Target: AttT protein from Pseudomonadota.

Target sequence: MTIDYAILHATPTVQVYRNLRQAAGLSPKTLEAASRGLPNTLFAVQIIHDSEVVAMGRVIGDGGTFYQVVDIAVTPAHQGRGLGKKIMREIQAYLQLAVPPSGYVSLLADGEAYRLYQQFGFALTAPATVGMALKNTEGPHHLPGKLPQDLRQ

Starting minibinder: SDDLPADTPEGRARRALIAQELAIIMDKVLAEVYKVNEPSGDEAVLEGAESLFEDFEAGFDALRRGDLAGSADMRRLLAEMRELLAELRQ

Every structure and binding outcome here is a computer prediction, not a measurement.

## Design 1: E57R

The starting binder is the first reference. Its E57, on helix 2, rests against target Q15. What happens when E57R reverses the charge?

Result: Predicted affinity is much lower. The model can no longer place the binder with confidence, so no new contacts can be described. A longer, positive side chain may be unwelcome near target R18.

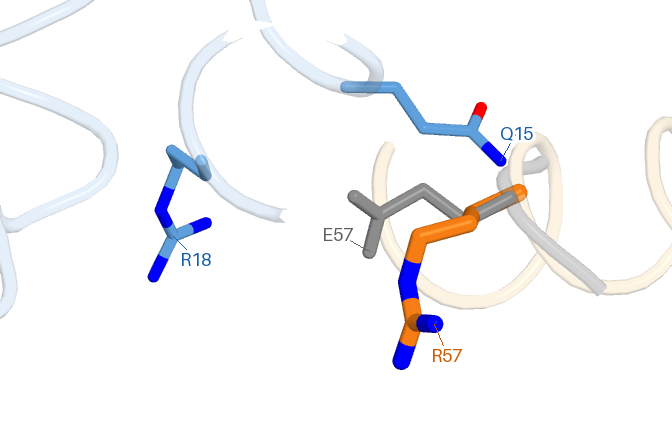
E57R with target Q15 and R18; in the close-ups, the old side chain is gray, the new one orange and target residues blue. In every panel, a dashed line is a polar contact in that particular model; the discussion ignores those that don't recur across predictions.

## Design 2: D61E

Binder D61, on helix 2, hydrogen bonds to target Q15. D61E keeps the charge and adds one carbon. Does the length matter?

Result: The design is predicted to bind worse. E61 still hydrogen bonds to Q15, so the contacts do not explain the loss. Holding a more flexible side chain in place may cost more.

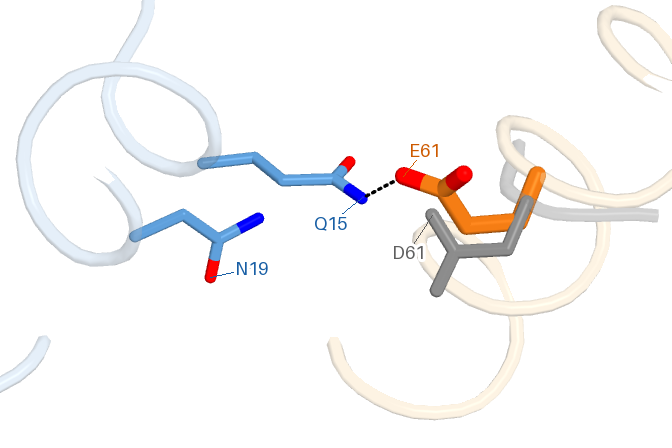
D61E with target Q15 and N19.

## Design 3: R12E

On binder helix 1, R12 forms a salt bridge with target D50. How does R12E fare?

Result: The modelled interface deteriorates sharply. E12 finds no lasting partner, and the backbone of binder A31 loses its hydrogen bond to target S35. The mutation probably replaces attraction with repulsion between two acids.

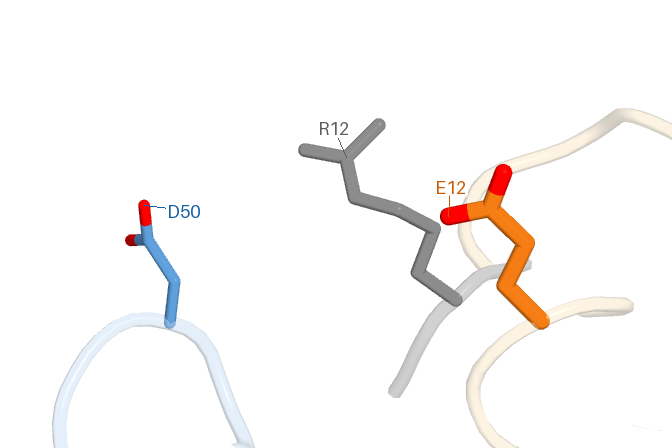
R12E with target D50.

## Design 4: L63F

Binder L63, on helix 2, makes no consistent contact with the target. What does the larger, aromatic side chain of L63F do?

Result: The mutation is predicted to strengthen binding, and this design becomes the reference. F63 has no consistent target contact either, so any benefit appears indirect, perhaps through better packing among the binder's helices.

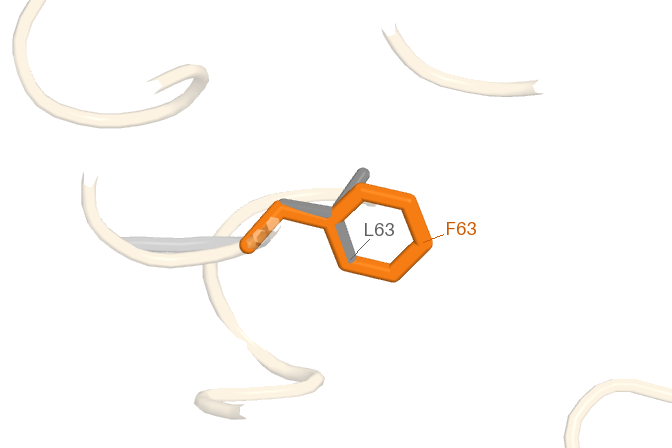
L63F, with no target residue near enough to be drawn.

## Design 5: A23E

The small methyl group of binder A23, on helix 1, sits against target T13. How does the longer, acidic side chain of A23E compare?

Result: By the model, this design is far less likely to bind. E23 keeps the contact with T13 and adds a hydrogen bond to it. Elsewhere, binder R12 loses its salt bridge with target D50, binder F60 leaves target Q15, and binder R64 loses its hydrogen bond to the target's S51 backbone. Making room for glutamate probably shifts the binder, costing more than the new bond returns.

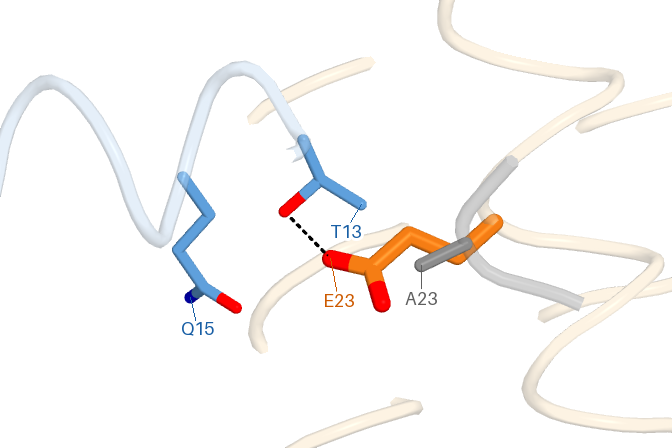
A23E with target T13 and Q15.

## Design 6: S71V

Binder S71 lies on helix 3 and has no regular partner on the target. What follows when S71V replaces this small polar residue with a branched, hydrophobic one?

Result: Predicted affinity is lower. V71 does not engage the target either, yet other contacts change. Binder Y34 gains a hydrogen bond to the target's E32 backbone, while binder R12, A23 and R64 lose their links to target D50, T13 and S51, respectively. Valine may disturb helix 3 enough to move the binding helices.

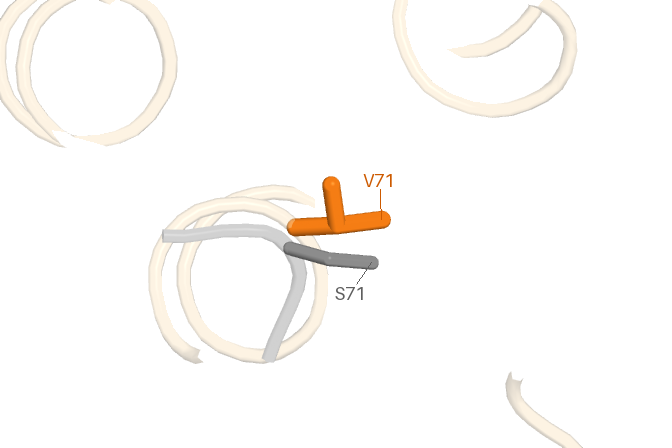
S71V, with no target residue within drawing range.

## Design 7: R12E with F63

In the reference, which now carries L63F, binder R12 still pairs with target D50. What does R12E do in this setting?

Result: It is predicted to weaken binding. The salt bridge disappears again with nothing in its place, although binder A31 keeps its hydrogen bond this time. The loss is smaller than in design 3, but both suggest that target D50 prefers a positive neighbor.

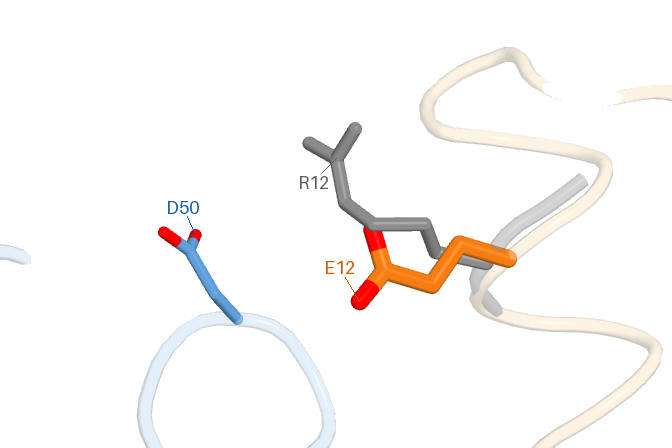
R12E shown beside target D50.

## Design 8: Y34Q

Binder Y34, on helix 1, lies across L31, E32, S35 and R36 of a target helix. Y34Q keeps a polar tip but removes the ring. What is the effect?

Result: The design is predicted to bind much worse, and the model finds no reliable arrangement for the complex. Glutamine probably cannot replace the broad, rigid surface that tyrosine lays over this helix.

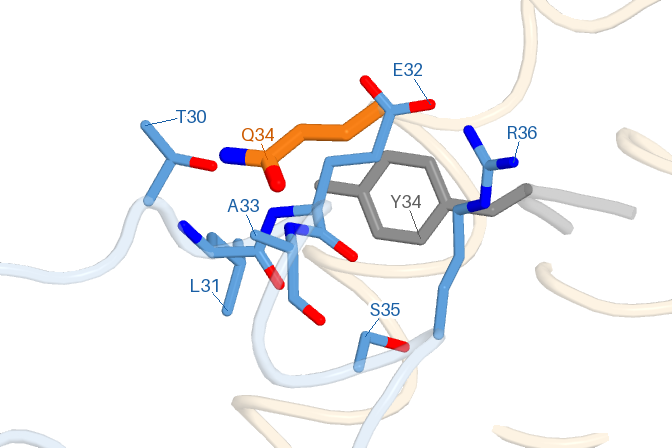
Y34Q, overlaid on the reference pose, with target residues including L31, E32, S35 and R36.

## Design 9: L30F

One turn earlier on helix 1, binder L30 nestles against target L31 and S35. How does this site respond to the larger hydrophobic residue in L30F?

Result: Predicted affinity falls steeply. The binder's placement becomes too uncertain to assign contacts to F30. The space may fit leucine closely, leaving no room for a rigid ring.

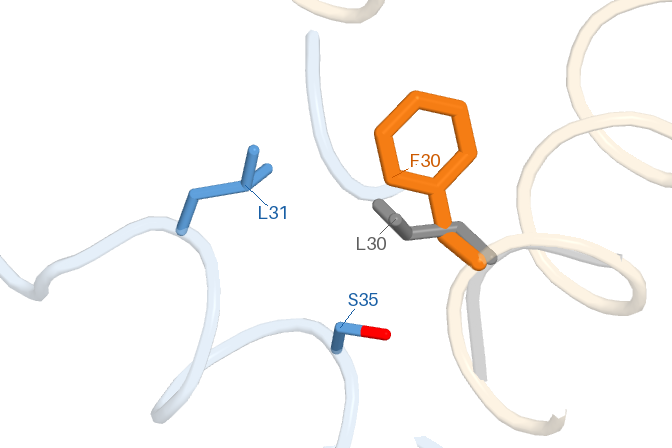
L30F, overlaid on the reference pose, with target L31 and S35.

## Design 10: E50W

Binder E50, on helix 2, is a charged residue touching the hydrophobic target L31. What happens when E50W puts a large aromatic group there?

Result: Binding is far less likely, by the model, which cannot settle on how the two proteins meet. Tryptophan may be too bulky, since binder L30, Y34 and F53 already crowd around target L31.

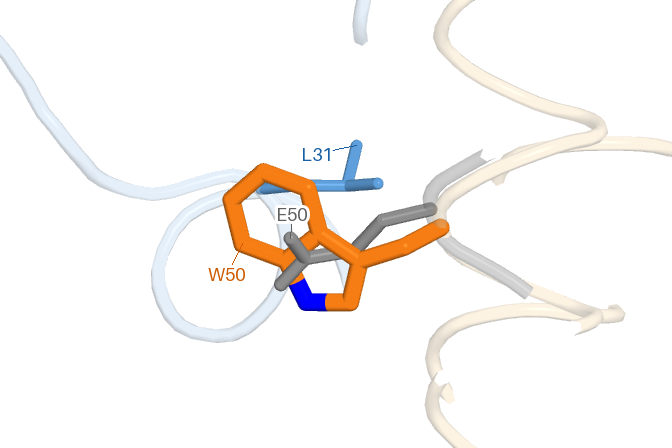
E50W, overlaid on the reference pose, with target L31.

## Design 11: A23S

The reference still has A23 against target T13. What does adding a hydroxyl group with A23S do?

Result: Predicted affinity is about the same, and the reference keeps alanine. S23 touches T13 as A23 does. Serine seems small enough to fit, but its hydroxyl brings no evident benefit.

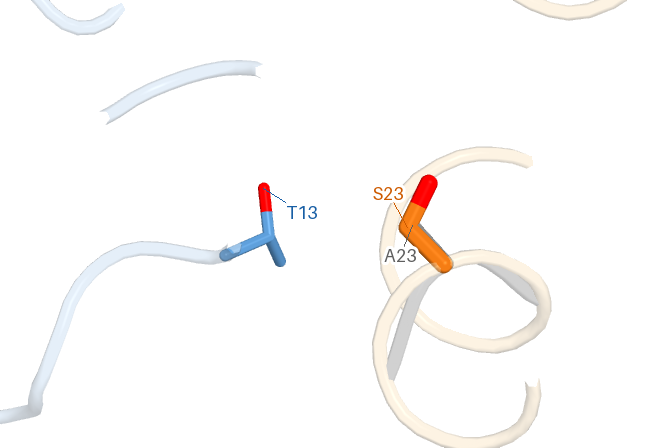
A23S with target T13.

## Design 12: A23N

At the same contact with target T13, A23N introduces a neutral amide, between serine and glutamate in size. How does it fare?

Result: The mutation is predicted to weaken binding greatly. N23 still rests on T13, so the contacts alone do not account for the drop. With alanine and serine tolerated, and both asparagine and glutamate costly, size is a likelier limit than charge.

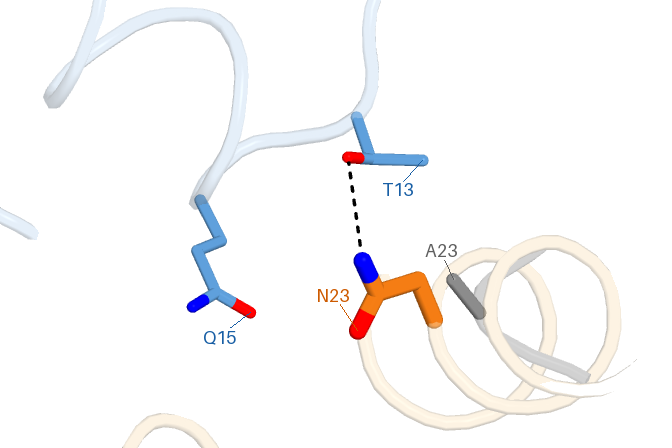
A23N with target T13 and Q15.

## Design 13: F53Q

Binder F53, on helix 2, spans two hydrophobic target residues, V14 and L31. What changes when F53Q makes this position polar?

Result: The modelled interface deteriorates. Q53 reaches L31 but no longer V14. The phenyl ring probably covers this nonpolar patch better than a slender side chain ending in an amide.

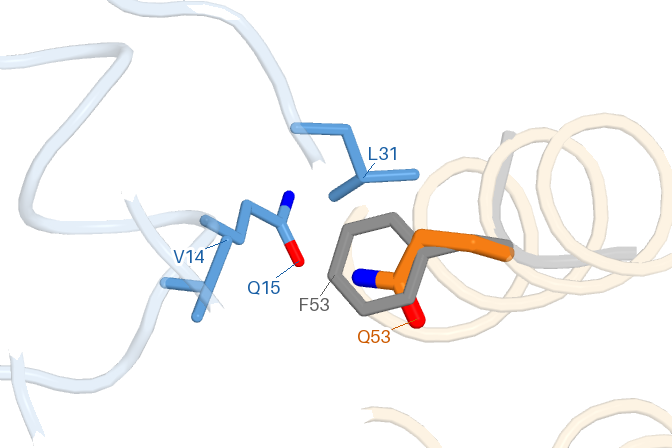
F53Q with target V14, Q15 and L31.

## Design 14: F60S

Further along helix 2, binder F60 leans on target Q15. What comes of exchanging its ring for a small polar side chain with F60S?

Result: The design is predicted to bind better and becomes the reference, carrying both L63F and F60S. S60 only grazes Q15, and binder R64 loses its hydrogen bond to the target's S51 backbone, so the contacts do not explain the gain. Removing a bulky ring beside polar Q15 may let the helix settle more comfortably.

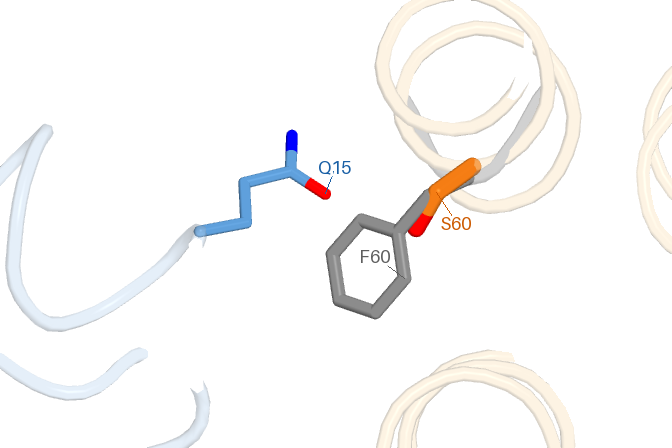
F60S with target Q15.

## Design 15: A16V

Binder A16, on helix 1, just brushes S51 in a target loop. What do the two extra methyl groups of A16V do?

Result: Predicted affinity is far lower. V16 now sits against S51, so closer contact is no guarantee of a gain. Valine may crowd the loop, and it is also less suited to a helix than alanine.

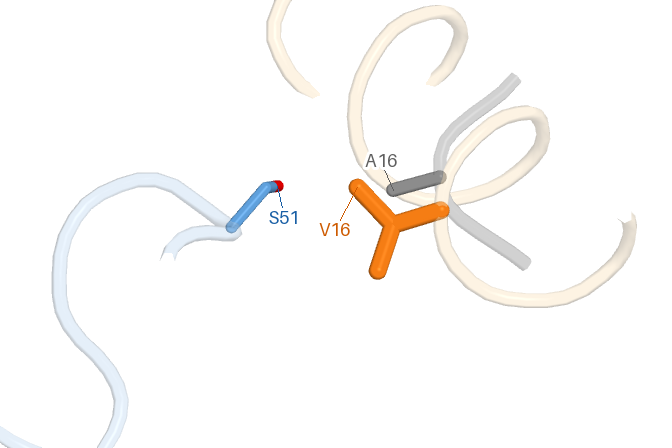
A16V with target S51.

## Design 16: E38A

At the end of helix 1, binder E38 forms a salt bridge with target R36. What happens when E38A removes the charge?

Result: By the model, the design is about as likely to bind, and the reference keeps E38. A38 has no lasting contact with the target. The salt bridge apparently adds little, perhaps because water competes for both charges.

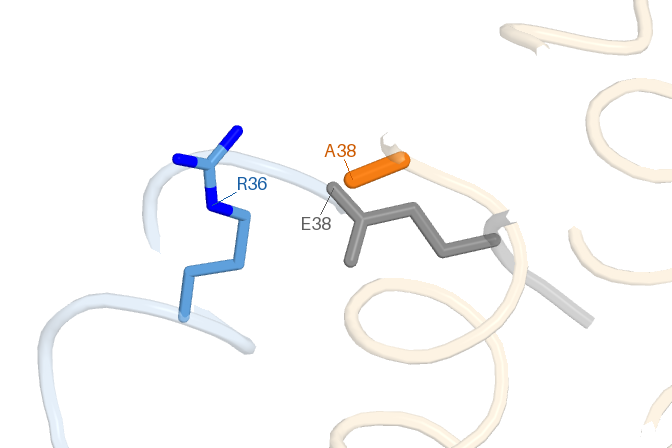
E38A with target R36.

## The final design

The best design is design 14, which carries F60S and L63F and is predicted to bind far better than the starting binder.

Final sequence: SDDLPADTPEGRARRALIAQELAIIMDKVLAEVYKVNEPSGDEAVLEGAESLFEDFEAGSDAFRRGDLAGSADMRRLLAEMRELLAELRQ

Its complex is modelled with confidence. Binder E43 now touches and hydrogen bonds to target H141, while binder positions 60 and 64 make no firm target contact.

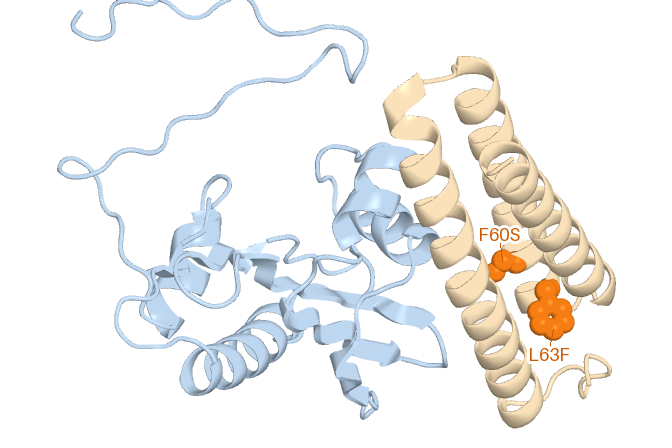
The final complex, with the target pale blue, the binder pale orange and the side chains changed by F60S and L63F as orange spheres.

## What this target wants

The predictions favor a closely fitted hydrophobic patch over target V14 and L31, made of binder L30 and the rings of Y34 and F53. Around it, they favor a positive residue at binder position 12 facing target D50, glutamates at 50 and 57, and the shorter aspartate at 61 beside target Q15. Binder D27 and A31 also hydrogen bond to the target, though neither is tested by mutation. The salt bridge from binder E38 appears dispensable.

Small side chains are preferred at several binder positions: alanine at 16, alanine or serine at 23, and serine over phenylalanine at 60. Phenylalanine at 63 seems to help indirectly. The changes to avoid, by the model, are reversing the charge at 12 or 57, adding bulk at 16, 30 or 50, going larger than serine at 23, replacing the ring at 34 or 53 with glutamine, and placing valine at 71.